Stepwise mutation of a nanobody against a bacterial DUF3024 domain-containing protein

The target was a DUF3024 domain-containing protein from bacteria: MLLDLIEKHQRLVESYEILVYDHDGPNIRLKACVVLRDGSMLHIKQIVLEESNFKYAYHWQDHSGNLICRWDNAPHWPEIASYPHHKHTMRDGMEIVIESLGGDLTEVFTEIAEQLGN

The starting nanobody, numbered sequentially along its chain, was: QVQLVESGGGLVQAGGSLRLSCAASGAFRFSGQVTWFRQAPGKEREFVAAVLTSSGVATYLPSVKGRFTISRDNAKNTVYLQMSSLKPEDTAVYYCGGGDAGEITFDPDDDYWGQGTQVTVSS

This is the structural model for those sequences.
């Protein structure tokens, strides 16, 4: 899954590292870091428990570590219509939380490619 | 390394108030989302409130909304949780947390936690 996406988007990706990959029956824990060719970085965390309990956080930051965009489903933002899914983004230099389509990394990579003009 | 210290807990009667502090020390500066959690004995850790450090936008567990206020003071590198109208069910150890790159709390091995501060609300 992740490696296939990296291959598909290889012109965006400078390097990557799989920091954690644990697979115990239906349970999966993934932690990875993807360095993009513009110097930005995408941190990827996924936890699958019992195949039905999926938690994720995808954090995209610039070279200096400042937030560009973050997709996650931590159940902290009940007023967002896509709850528990939400997206942190920057608007006029301020972080806000908006609706998200969910935890599909394919869509995350597509969105990053579009923002970087690819 | 991240050094978060919670303080301000104590014993208080129902209906009372406390203000918790989460101080970051050393070179650490809050970025992204900073969150308060609580954990009562024998229960799972529960989200309480969060604040976005750049905008001050906050969100709350529904059962504490209207009673608790989260805020931050960037000059002091401190986040506060003002708790009012306290109830016995608010009794717990309260933790503040921040993750690398502002990420918090789906993976206890990756999150930064303080030691916690005990809040006990007697009826």
């Amino acid at each position: 899954m992740l490696l296939d996406l990296i291959e598909k988007h290889q012109r965006l990706v400078e390097s990557y590292e799989i920091l954690v990959y644990d697979h115990d029956g239906p349970n999966i824990r993934l932690k990875a870091c993807v360095v993009l060719r513009d110097g930005s970085m995408l941190h990827i965390k996924q936890i699958v428990l019992e195949e039905s309990n999926f938690k994720y956080a995808y954090h995209w930051q610039d070279h200096s570590g400042n937030l560009i965009c973050r997709w996650d489903n931590a159940p902290h933002w009940p007023e967002i219509a896509s709850y528990p899914h939400h997206k942190h983004t920057m608007r006029d230099g301020m972080e806000i939380v908006i609706e998200s389509l969910g935890g599909d990394l394919t869509e995350v990579f597509t969105e990053i490619a579009e923002q970087l003009g690819n | 390394q991240v050094q978060l210290v919670e303080s301000g807990g104590g014993l208080v009667q129902a209906g009372g108030s406390l203000r918790l502090s989460c101080a970051a020390s050393g070179a650490f500066r809050f970025s992204g989302q900073v969150t308060w959690f609580r954990q009562a004995p024998g229960k799972e850790r529960e989200f309480v409130a969060a604040v976005l450090t750049s905008s001050g936008v906050a969100t709350y567990l529904p059962s504490v909304k209207g009673r608790f206020t989260i805020s931050r003071d960037n000059a002091k590198n401190t986040v506060y949780l003002q708790m009012s109208s306290l109830k016995p069910e608010d009794t717990a150890v309260y933790y503040c947390g921040g993750g690398d790159a502002g990420e918090i709390t789906f993976d206890p091995d990756d999150d930064y936690w303080g030691q916690g501060t005990q809040v006990t609300v007697s009826s």

All structures and binding outcomes described here were computed, and none was tested by experiment.

The first step changed T to Y at position 59, in the nanobody's CDR2, and was predicted to weaken binding greatly. T59 had hydrogen bonded to the backbone of target H76 and rested against H76 and W77. The variant could not be placed reliably on the target, perhaps because a large ring did not fit where the compact threonine had sat.

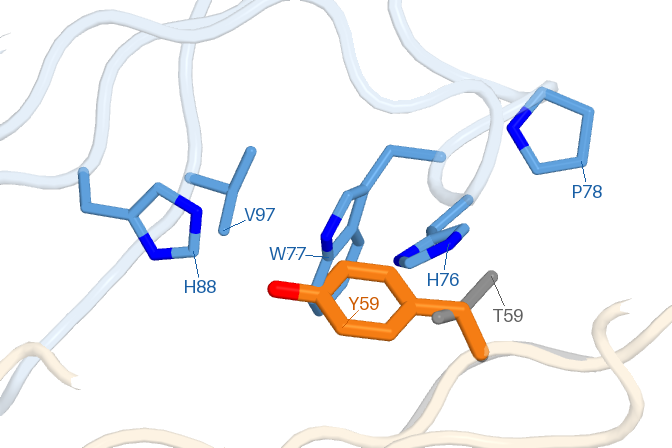
T to Y at position 59, laid onto the earlier pose near target H76 and W77, with the old side chain gray, the new one orange and target residues blue. Each close-up shows one of several predicted models, with close polar atoms joined by dashes; the description keeps to bonds found in a majority of the models.

Changing P to E at position 108, in CDR3, was predicted to boost binding. The proline had made no lasting contact, whereas the glutamate lay against target K55 and formed a salt bridge with it. The pose also shifted, and nanobody A101, E103 and F106 gained contacts with target H43, K45 and A74, respectively. Either the charge pair or a loop freed from proline's rigidity could have contributed. This variant became the working design.

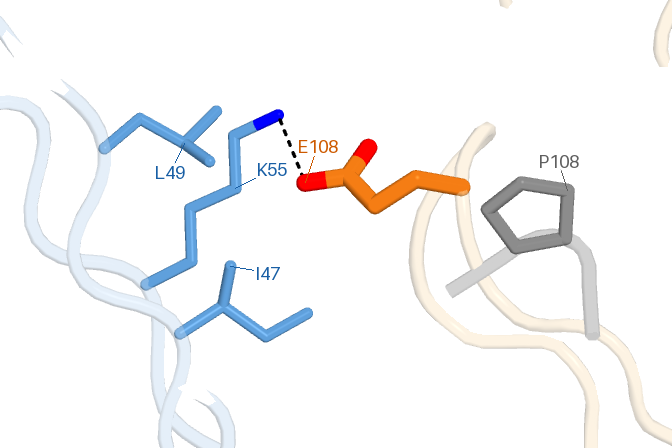
P to E at position 108, with target I47, L49 and K55.

The next step combined L to I at position 52, T to V at position 59 and F to V at position 106, and computed binding fell sharply. L52 had packed against target W77, E95 and V97, and F106 against K55, Y56, N73 and A74. Valine lacks both the hydroxyl of T59 and the broad ring of F106. No dependable pose emerged, and the loss could not be assigned to any one mutation.

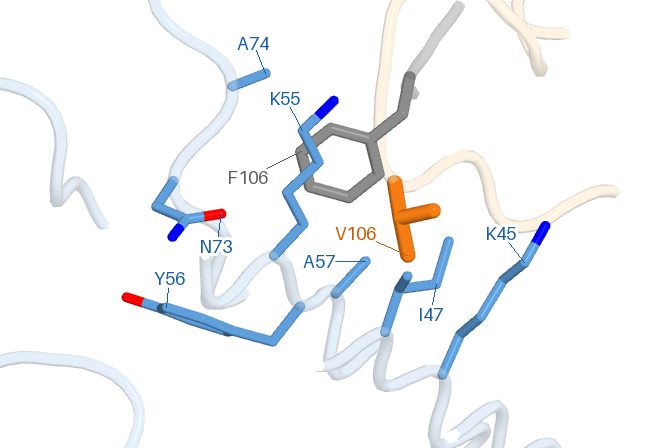
F to V at position 106, with target residues including K55, Y56, N73 and A74.

A change from T to E at position 59 was predicted to be strongly deleterious, leaving no credible binding mode. Glutamate is longer than threonine and charged, so it probably could not preserve the close fit against target H76 and W77 or the hydrogen bond to the H76 backbone.

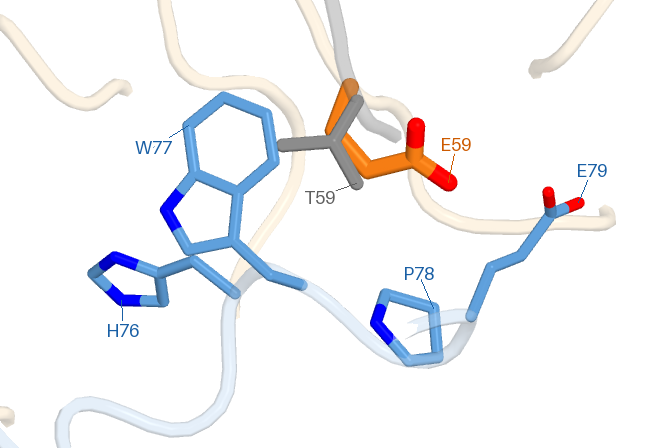
T to E at position 59, with target H76, W77, P78 and E79.

With L to R at position 52, in CDR2, the nanobody was far less likely to bind, by the model, and its position on the target became uncertain. The leucine had offered a nonpolar surface to target W77, E95 and V97. Arginine's length and charge seemed ill suited to that patch, even with an acidic residue nearby.

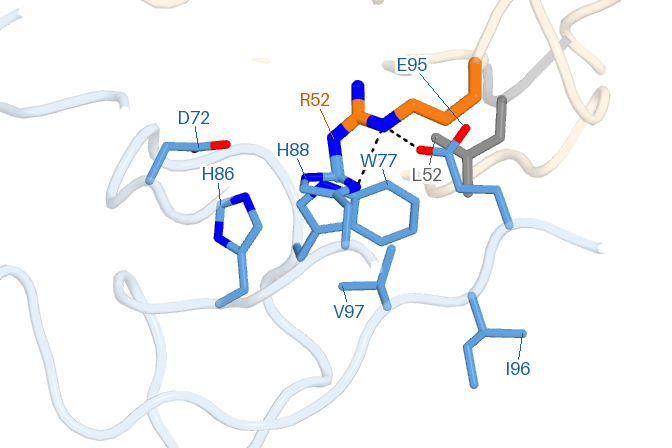
L to R at position 52, with target residues including W77, E95 and V97.

Mutating Q to E at position 33, in CDR1, was predicted to diminish binding. The glutamine had hydrogen bonded to target H76 and W77 and touched H88. Glutamate kept the bond to H76 and gained a salt bridge with R70, but lost W77 and H88, while contacts in CDR2 and CDR3 rearranged. The new charge pair apparently did not make up for what the neutral amide had provided.

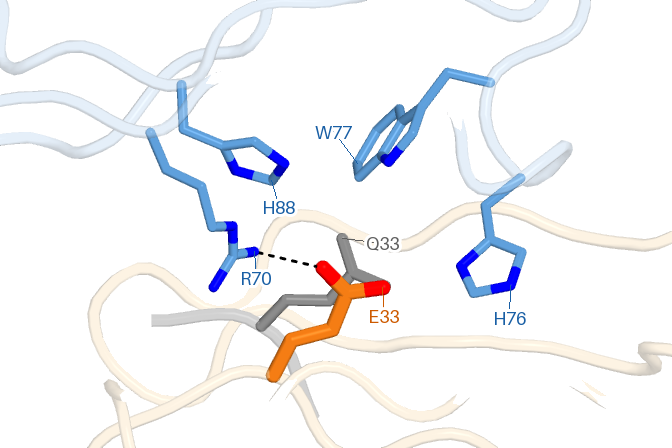
Q to E at position 33, with target R70, H76, W77 and H88.

Computed binding went up when T to S at position 35, V to I at position 57 and I to D at position 104 were introduced together. In CDR2, the larger I57 kept valine's contact with target W77 and also reached I96. T35, in CDR1, had only grazed target H76, and neither S35 nor the old or new residue at CDR3 position 104 held a steady contact.

The pose shifted, giving nanobody D100 and D107 salt bridges with target K45 and K31 and bringing F106 onto I47. Nanobody T59 lost its packing on H76, and A101 left target H43 and H59. Better nonpolar packing and charge pairing were both plausible causes, but no mutation was tested alone. All three were carried forward in the working design.

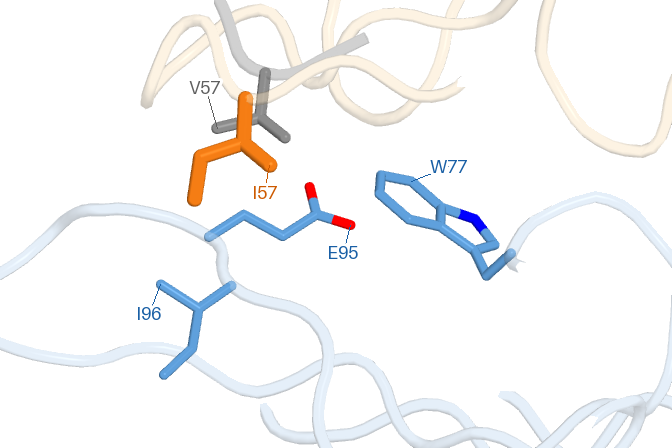
V to I at position 57, with target W77, E95 and I96.

The change from L to A at position 52 was predicted to weaken binding severely, and no trustworthy pose was found. In the working design, L52 lay against target W77, E95 and I96. Alanine was still nonpolar, but presumably too short to fill that space.

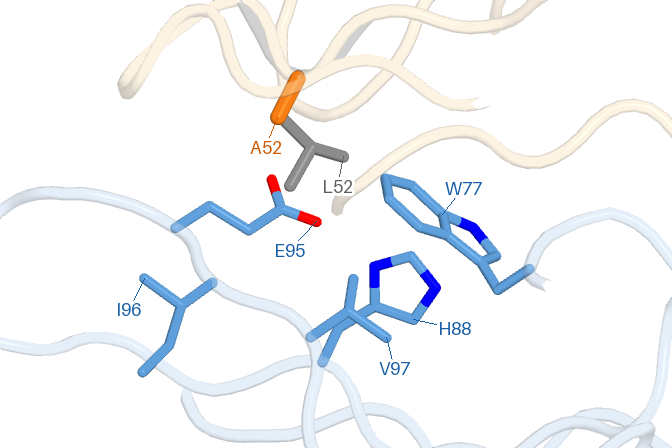
L to A at position 52, laid onto the earlier pose, with target residues including W77, E95 and I96.

Changing D to E at position 110, in CDR3, was predicted to be neutral. The aspartate had formed salt bridges with target K31 and K45, whereas the longer glutamate found no regular partner. In the shifted pose, nanobody D100 lost target K45, D107 lost K31 and F106 left I47, while L52 gained V97 and E108 paired with K55. The acidic loop thus seemed to have alternative ways of meeting the target. The working design retained D110.

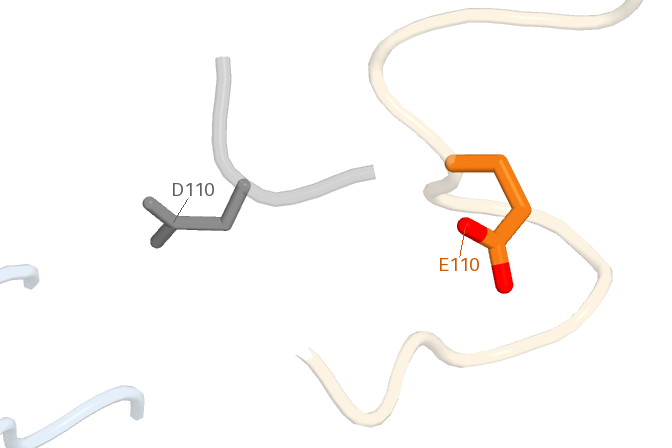
D to E at position 110, with the old binder laid onto the new pose and no target residue near enough to be drawn.

After S to N at position 54, in CDR2, computed binding stayed about level. Asparagine preserved serine's hydrogen bond to the backbone of target E95, added one to the backbone of G93 and packed against M94 and E95. These extra contacts brought no evident gain, and the serine was kept.

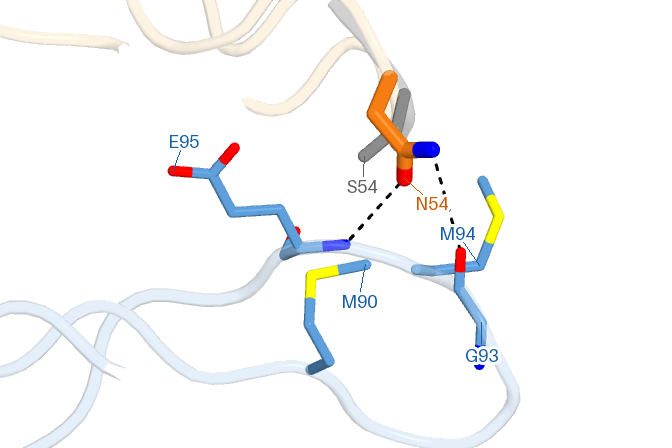
S to N at position 54, with target G93, M94 and E95.

Mutating L to F at position 52 made the nanobody much less likely to bind, by the model, with no convincing placement on the target. Phenylalanine is hydrophobic like leucine, but its rigid ring may have been too bulky for the space beside target W77, E95 and I96. Together with the alanine result, this suggested that shape mattered as well as polarity.

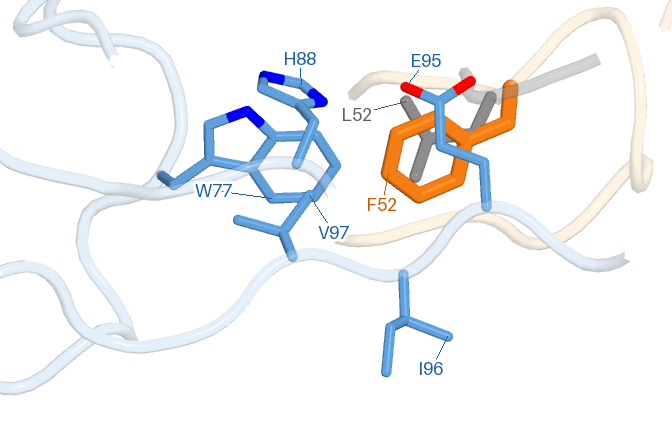
L to F at position 52, with target residues including W77, E95 and I96.

Another step made L to K at position 52, D to G at position 100 and D to Q at position 107, a combination predicted to be highly deleterious. It put a charge in place of the leucine on target W77 and I96, and removed the acids that had paired with K45 and R70 (D100) and with K31 (D107). The pose could not be resolved. Since single mutations of L52 had done the same, the result said little about the two aspartates.

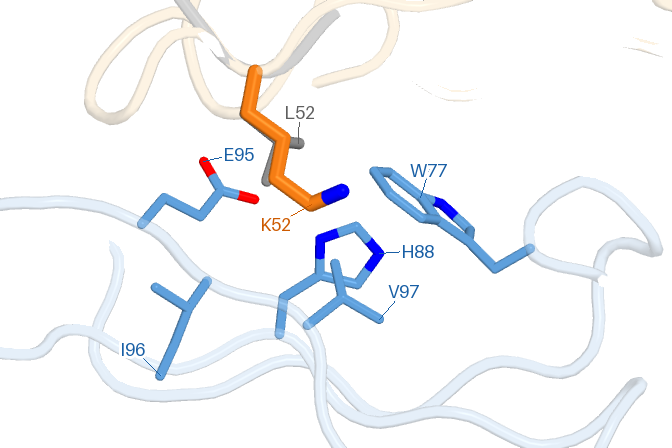
L to K at position 52, laid onto the earlier pose, with target residues including W77, E95 and I96.

Computed binding dropped steeply with S to K at position 54. The lysine gave up the hydrogen bond to the backbone of target E95 and merely brushed M90. Nanobody L52 gained target V97, but D100 and D107 lost their salt bridges with K45 and K31. Asparagine had kept the backbone bond and been tolerated, so the site appeared to need a short polar side chain.

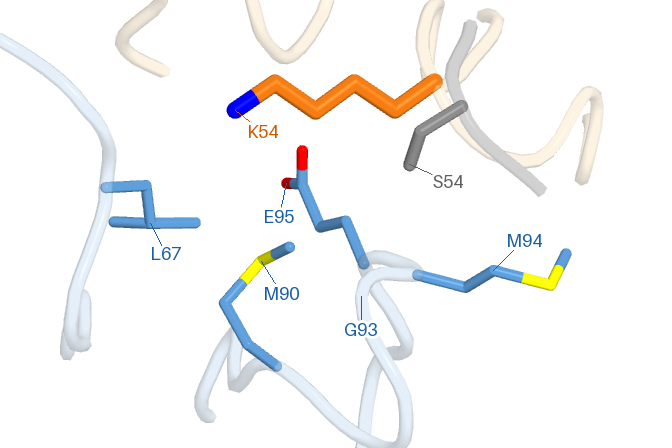
S to K at position 54, with target residues including M90, M94 and E95.

A change from G to E at position 32, in CDR1, was predicted to weaken binding. Glycine had made only faint contact with target E95, and glutamate added equally faint contacts with target H59 and L67. Meanwhile, nanobody Q33 lost its hydrogen bond to H76, and D100 its salt bridge with K45. An acid near E95, or the loss of glycine's flexibility, may have disturbed the loop.

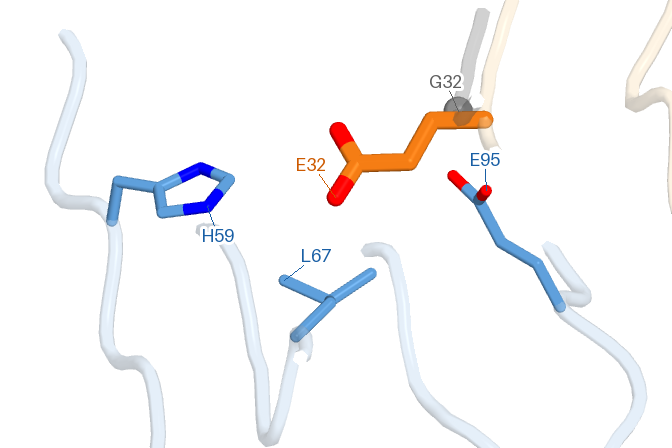
G to E at position 32, with target H59, L67 and E95.

Mutating Q to V at position 33 was predicted to diminish binding greatly. Valine could not form glutamine's hydrogen bonds to target H76 and W77, and only skimmed H76 and H88. As the pose shifted, nanobody L52 left target I96, S54 lost its bond to the E95 backbone, and D104 approached the like-charged target D72. Glutamate, which had kept the bond to H76, had cost less, supporting a role for hydrogen bonding here.

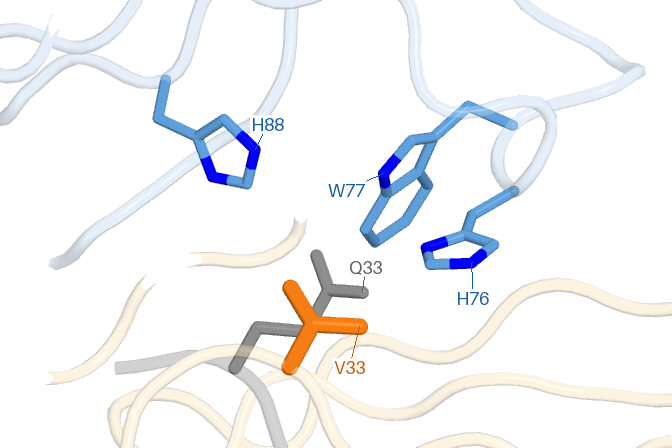
Q to V at position 33, with target H76, W77 and H88.

The best design overall carried T to S at position 35, V to I at position 57, I to D at position 104 and P to E at position 108. It was predicted to bind far better than the starting nanobody, although its modelled interface was only moderately confident and no longer included the salt bridge between E108 and target K55.

Its sequence was: QVQLVESGGGLVQAGGSLRLSCAASGAFRFSGQVSWFRQAPGKEREFVAAVLTSSGIATYLPSVKGRFTISRDNAKNTVYLQMSSLKPEDTAVYYCGGGDAGEDTFDEDDDYWGQGTQVTVSS

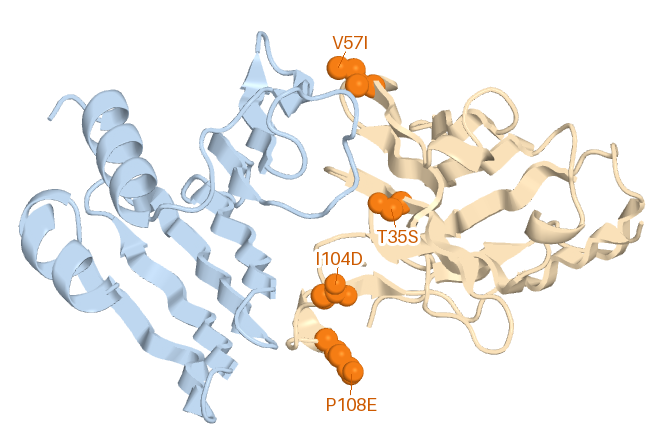
The whole final complex, with the target pale blue, the nanobody pale orange and side chains that differ from the start shown as orange spheres.

Overall, the predictions favored a close fit around target H76, W77, E95 and I96. This meant glutamine at nanobody position 33 to hydrogen bond with H76 and W77, leucine at 52 to pack on W77 and I96, threonine at 59 to meet the H76 backbone, and serine or asparagine at 54 to meet the E95 backbone. Isoleucine at 57 suited the same nonpolar patch, although its benefit was never isolated. The predictions also favored an acidic CDR3 facing the target's K31, K45, K55 and R70, with some freedom in the exact pairing. They argued against smaller, aromatic or basic replacements at 52, tyrosine or glutamate at 59, lysine at 54, valine at 33, and glutamate at 32 or 33.